Substitutions in a minibinder against a Pyricularia C-type lectin domain-containing protein

The binder covered a largely hydrophobic helical face of its target, a C-type lectin domain-containing protein from Pyricularia. The starting design, 83 residues long, lay against this face with its first and fourth helices. All structures and outcomes here were predicted, and none was checked by experiment.

Target sequence: MEFSGFRTSGSGHVLIELRFVDLAYKIWLAVTTLAAGLARSQPHECYPSSDEHNCTLSLLADLQSYRQLIGLWDWECRRIGGVGTDGQWEPAAGQWSIGGRGLEHTIELVITHHGTPQRPNGGFWYGGAWHYLDQGWLYDCADADRRTVCTQVEFRCKEL

Starting design: MNKIKKTMKIVLDDVLEIISEFTPEEEAKEKKKKVEELKKKAEEAKNLNELIKILEELKKISSFELISMLIERFIDVLKKAQQ

Modelled complex:
Amino acid sequence: MEFSGFRTSGSGHVLIELRFVDLAYKIWLAVTTLAAGLARSQPHECYPSSDEHNCTLSLLADLQSYRQLIGLWDWECRRIGGVGTDGQWEPAAGQWSIGGRGLEHTIELVITHHGTPQRPNGGFWYGGAWHYLDQGWLYDCADADRRTVCTQVEFRCKEL
Amino acid sequence: MNKIKKTMKIVLDDVLEIISEFTPEEEAKEKKKKVEELKKKAEEAKNLNELIKILEELKKISSFELISMLIERFIDVLKKAQQ
Repeated sequence: MEFSGFRTSGSGHVLIELRFVDLAYKIWLAVTTLAAGLARSQPHECYPSSDEHNCTLSLLADLQSYRQLIGLWDWECRRIGGVGTDGQWEPAAGQWSIGGRGLEHTIELVITHHGTPQRPNGGFWYGGAWHYLDQGWLYDCADADRRTVCTQVEFRCKEL
Repeated sequence: MNKIKKTMKIVLDDVLEIISEFTPEEEAKEKKKKVEELKKKAEEAKNLNELIKILEELKKISSFELISMLIERFIDVLKKAQQ
């Protein structure tokens, strides 16, 4: 199926109209992308814990680029740390030291690779305890513009 | 707030280009000056209310109905983000 814009006319007037529409489209795209990003910023990466002493480590992995975002959340799913941003995602494998607001220890995360095709292989230390990533909750968290898989690992982050 | 300010910059820059290319030169001078002032305010803004006010001013500056509709959509997105 072909739409307008497949082949341009040679008229200067057509190029001027395309320029205006192009700029308007760029505005529309920027605003729409922001709206989608803001709508995603909440519960899909974190579900609240019933225990106020627990935190959640989240991985949001893009199955196409093999890059990921790493999030750290308190028991009410407020973001308290993480690695990566929408403009600069992290590699699928590596080692990270992640601090969280109000936490006494850092998370020492090791991901050796994503299992083919879906599970992250590795784990993290927190306060002398090891937590396997494959014991976490793995689920499809795809959105309109990405094929993504999410992992959440709940862990004790505050002493009683 | 970083993503919102990045989007503000894109919108303000593109509106500035639209004014420069599709507005009569005499009218464009004053409008471009106002938009440049709004760009500086957007970089310095501390909260969403300030950004919403900047977009309301930008909407008043625009003489193109399509562009005003897109700015209003942005305002609505930011108002929802406050809830």

Each design was made from, and compared with, the parent, meaning the best design so far.

1. Asn47 to Ser changed a binder loop residue that had no stable target contact. The substitution was computed to be neutral. The pose shifted, but serine found no partner either.

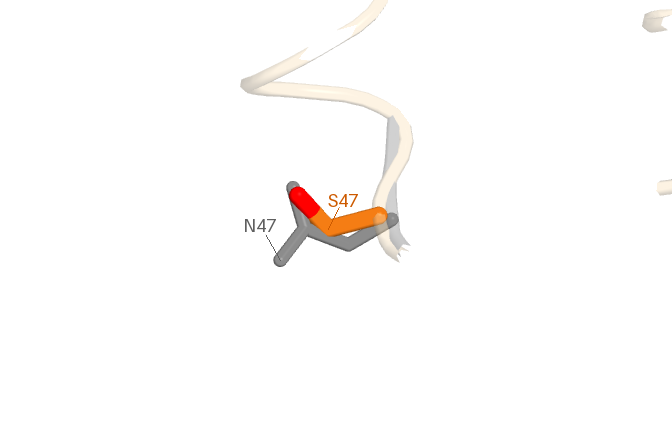
Asn47 to Ser, with the old side chain gray and the new one orange; target residues, blue elsewhere, were too distant to draw. Dashes in these pictures mark polar contacts in a single prediction; the text follows the consensus of the predictions, so the two can differ.

2. Thr23 to Ala altered another binder loop residue with no lasting contact. This too was computed to be neutral. Alanine stayed off the target, although in a shifted pose binder Ile4 reached target Leu38.

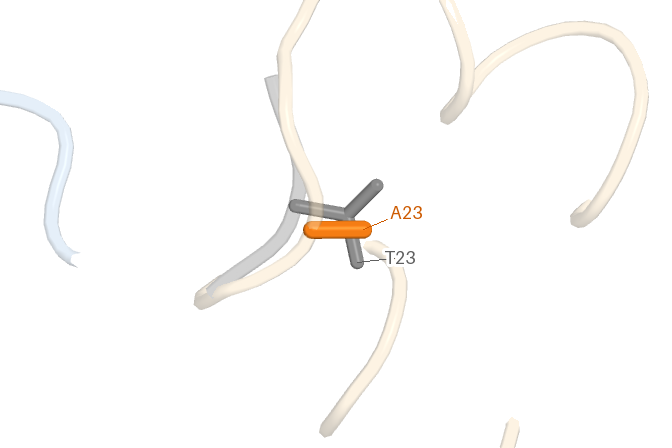
Thr23 to Ala, with no target residue near enough to draw.

3. Lys3 to Glu and Thr7 to Ile came together in helix 1, where the lysine had grazed target Leu34 and the threonine had rested on target Ala30 and Leu34. The pair was computed to be unfavorable. No reliable pose emerged, and the charge reversal could not be separated from the added bulk.

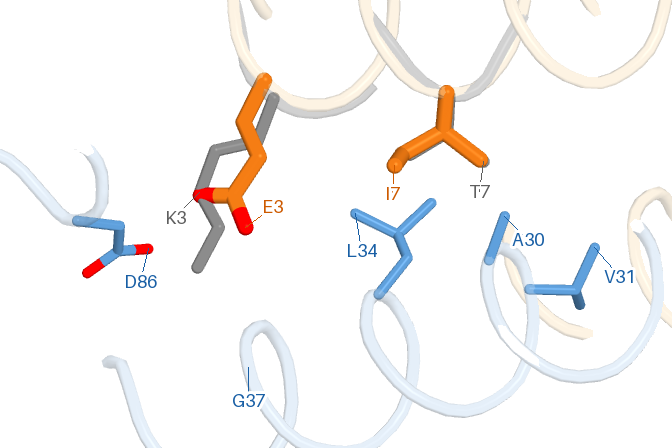
Thr7 to Ile and Lys3 to Glu, overlaid on the parent's pose near target Ala30, Val31, Leu34 and Gly37.

4. Thr7 to Asn was paired with Ile67 to Val, whose isoleucine had contacted target Phe20 and Ala24 from helix 4. The computed effect was unfavorable. The binder could not be placed with confidence. Both designs replacing Thr7 fared worse, suggesting that its compact side chain suited the target's Ala30 and Leu34, though neither isolated it.

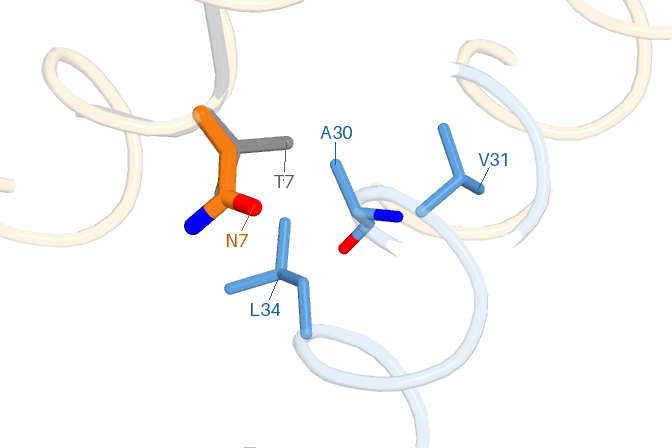
Thr7 to Asn, overlaid on the parent's pose near target Ala30, Val31 and Leu34.

5. Leu78 to Trp enlarged a helix 4 residue that had only brushed target Leu34. It was computed to be strongly unfavorable. With no dependable pose, the cause remained uncertain; the indole may have crowded the interface or the binder's own core.

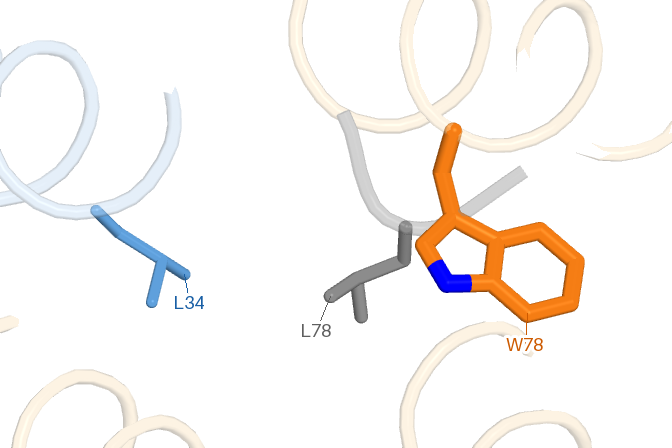
Leu78 to Trp, overlaid on the parent's pose beside target Leu34.

6. Asp14 to Glu and Val15 to Ala changed helix 1 neighbors that had touched target Ile27, the valine only lightly. Together they were computed to be neutral. In a shifted pose, the longer glutamate reached target Lys26 as well as Ile27, while alanine lost touch. The small gain and loss may have balanced.

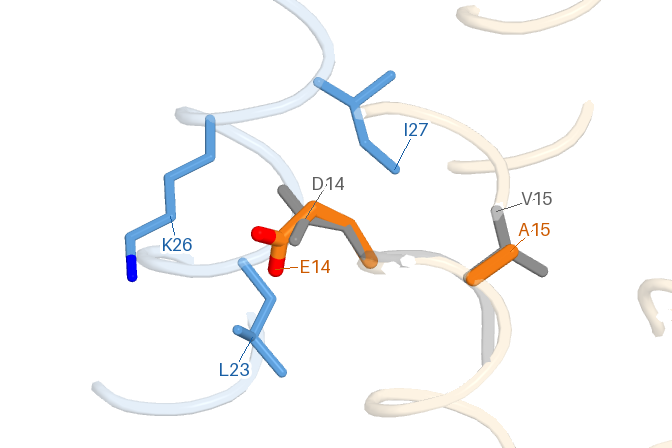
Asp14 to Glu and Val15 to Ala, with target Leu23, Lys26 and Ile27.

7. Phe74 to Ile removed a helix 4 ring that had lain against target Val31 and Leu34. The design was computed to be strongly unfavorable. It yielded no trustworthy pose. Perhaps the shorter, branched isoleucine could not fill the ring's space, despite being hydrophobic.

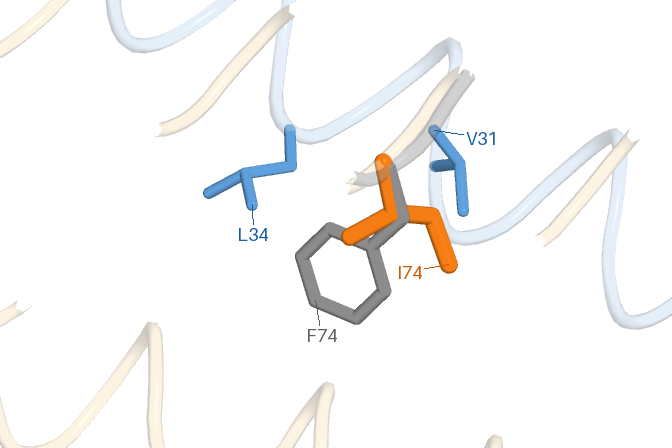
Phe74 to Ile, overlaid on the parent's pose with target Val31 and Leu34.

8. Arg73 to Phe replaced a helix 4 residue that had touched target Val31 and hydrogen-bonded to target Thr32. The computed result was essentially unchanged. Phenylalanine kept the Val31 contact, which binder Thr7 also acquired as the pose moved. The lost hydrogen bond appeared dispensable.

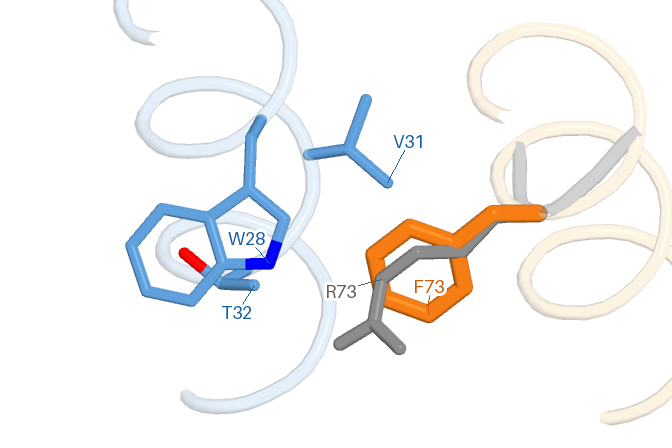
Arg73 to Phe, with target Trp28, Val31 and Thr32.

9. Phe22 to Glu in helix 1 accompanied Leu66 to Val in helix 4. The ring had covered target Ile16, Arg19 and Phe20, and the leucine had met target Ala24. The combination was computed to be neutral. Glutamate retained Ile16 and Phe20, and valine just skimmed Ala24. A shift brought binder Asp14 onto target Leu23, possibly offsetting the reduced packing.

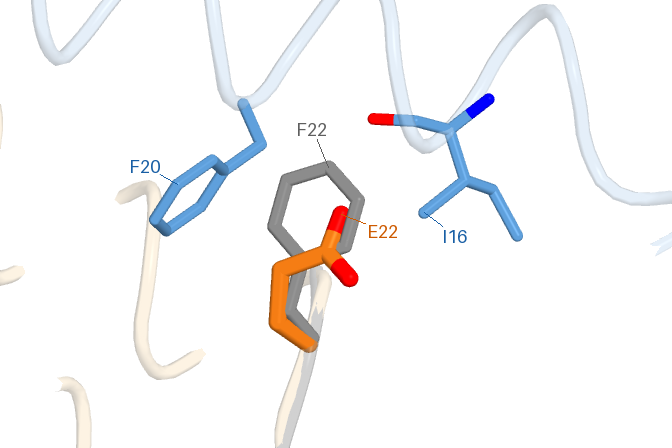
Phe22 to Glu, with target Ile16 and Phe20.

10. Arg73 to Glu reversed the charge facing target Val31 and Thr32. Little difference was computed. Glutamate made only glancing contact with target Trp28, Val31 and Thr32, again suggesting that this position contributed little.

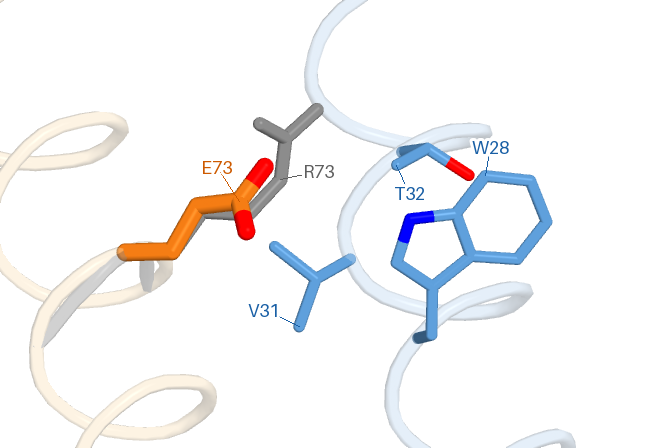
Arg73 to Glu, with target Trp28, Val31 and Thr32.

11. Leu70 to Phe joined Arg73 to Met in helix 4, where the leucine had sat against target Ala24, Ile27 and Trp28. The design was computed to be about level with the parent. Phenylalanine gave up Ile27, which binder Ile67 picked up, and methionine lay on target Trp28 and Val31. Binder Ile4 and Asp14 also reached target Leu38 and Leu23, respectively. Packing seemed to have been redistributed without improving.

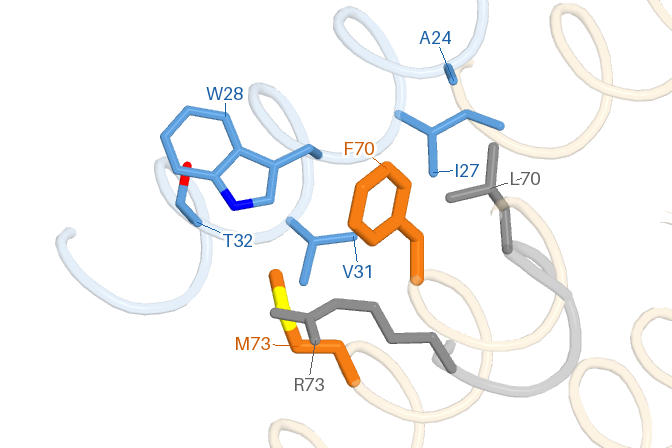
Leu70 to Phe and Arg73 to Met, with target Ala24, Ile27, Trp28, Val31 and Thr32.

12. Ile18 to Met and Phe22 to Trp changed helix 1 residues that together had covered target Ile16, Arg19, Phe20 and Leu23. These substitutions were computed to be neutral. As the pose shifted, methionine added target Ala24 and tryptophan added target Leu23. The contacts did not explain why broader coverage brought no benefit.

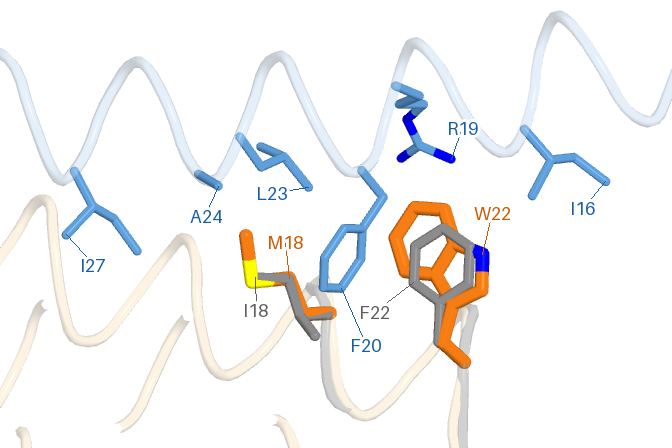
Phe22 to Trp and Ile18 to Met, with target Ile16, Arg19, Phe20, Leu23 and Ala24.

13. Glu17 to Met replaced a helix 1 residue that had formed a salt bridge with target Arg19 and touched target Leu23. The computed effect was negligible. Methionine kept only the Leu23 contact. Binder Glu21, which also paired with Arg19, may have made the bridge redundant.

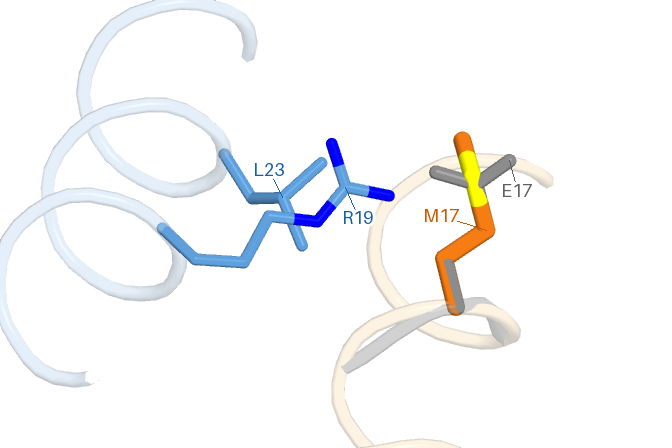
Glu17 to Met, with target Arg19 and Leu23.

14. Lys3 to Met removed a charge near the binder's N-terminus, where lysine had grazed target Leu34. It was computed to be favorable, and this design became the parent. In a shifted pose, methionine nestled against target Thr33, Leu34, Pro48 and Ser50, its backbone hydrogen-bonding to that of Pro48. Binder Met1 and Asn2 gained backbone hydrogen bonds to target Ser50 and Glu154, respectively. A flexible, uncharged side chain probably fitted better between the target's helix and loop, anchoring the terminus.

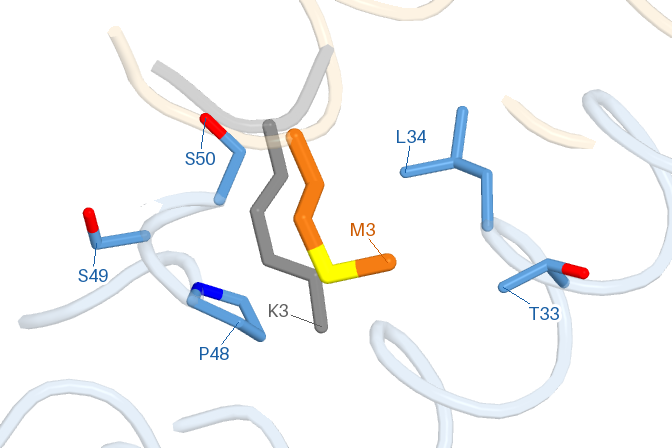
Lys3 to Met, with target Thr33, Leu34, Pro48, Ser49 and Ser50.

15. Asn2 to Trp enlarged a residue that, in the new parent, touched target Trp137 and made the backbone hydrogen bond to target Glu154. The substitution was computed to be unfavorable. Tryptophan held no stable contact, and the pose moved. Binder Met1 lost its bonds to target Ser50 and binder Met3 left target Thr33, although binder Leu66 reached target Phe3. The ring was probably too large for the terminus to stay seated.

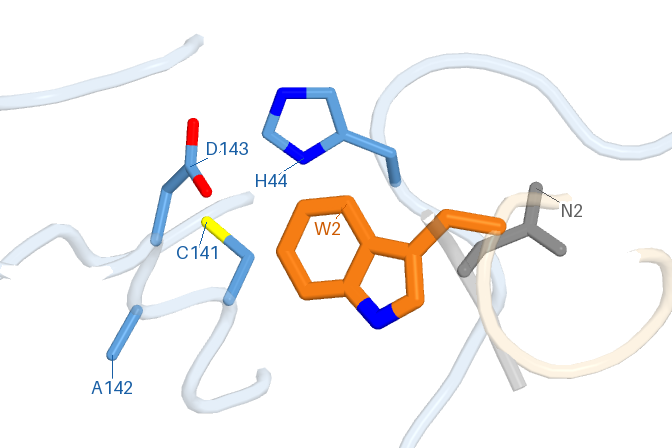
Asn2 to Trp, with target His44, Cys141, Ala142 and Asp143.

16. Asn2 to Gly removed the side chain touching target Trp137, while Ser68 to Gly changed a helix 4 residue without lasting target contact. The pair was computed to be strongly favorable, and both were kept. Binder Gly2 retained the backbone bond to target Glu154, and Gly68 stayed off the target. Binder Met1 traded its bonds to target Ser50 for backbone pairing with target Tyr47 and Pro48, and settled on Trp137; binder Met3 also left Ser50. Glycine at position 2 may have given the terminus room to rearrange, but neither substitution was tried alone.

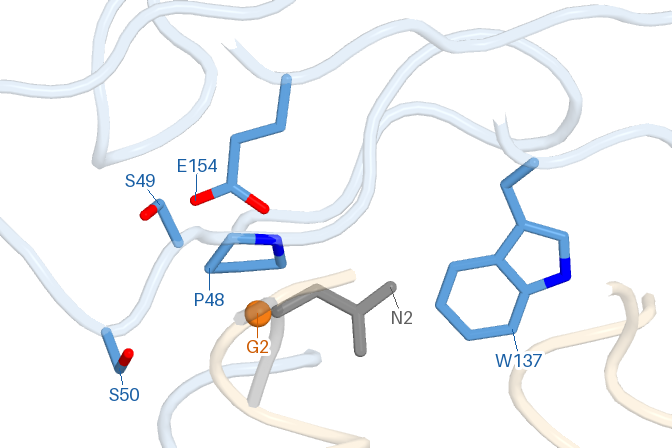
Asn2 to Gly, with target Pro48, Ser49, Ser50, Trp137 and Glu154.

Design 16 was the best overall. It carried Asn2 to Gly, Lys3 to Met and Ser68 to Gly, and was computed to be far more favorable than the start, with a confidently predicted interface.

Final design: MGMIKKTMKIVLDDVLEIISEFTPEEEAKEKKKKVEELKKKAEEAKNLNELIKILEELKKISSFELIGMLIERFIDVLKKAQQ

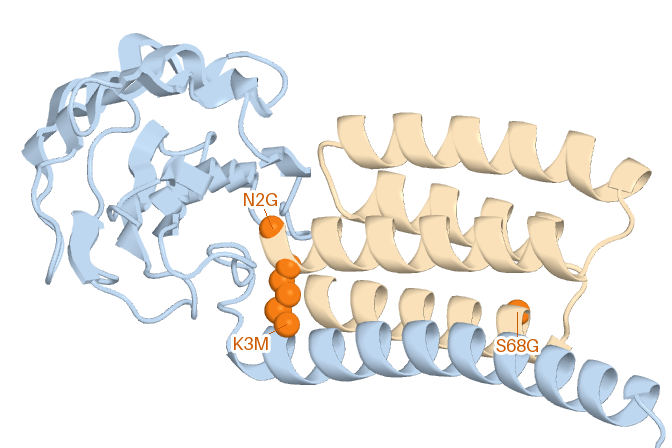
The final complex, with the target pale blue, the binder pale orange and the substituted positions as orange spheres.

The predictions favored a binder that covered the target helix from Ile16 to Leu38 with mostly nonpolar side chains. Binder Ile4, Thr7, Ile10, Val11, Ile18 and Phe22 supplied one row, and Ile67, Leu70, Phe74 and Val77 the other. Position 74 preferred phenylalanine to isoleucine, and position 7 possibly needed its small threonine. Binder positions 14, 17, 18, 22, 70 and 73 accepted the replacements tried without gain.

Improvement came with a binder N-terminus that engaged the target's Tyr47 to Ser50 loop, Trp137 and Glu154. The predictions favored methionine at position 3, backbone groups free to hydrogen-bond and, probably, minimal bulk at position 2. Binder Leu48 and Leu51 also lay on target Trp137 in the final model, though neither was varied. The predictions argued against tryptophan at binder positions 2 and 78 and, less certainly, against charge at position 3.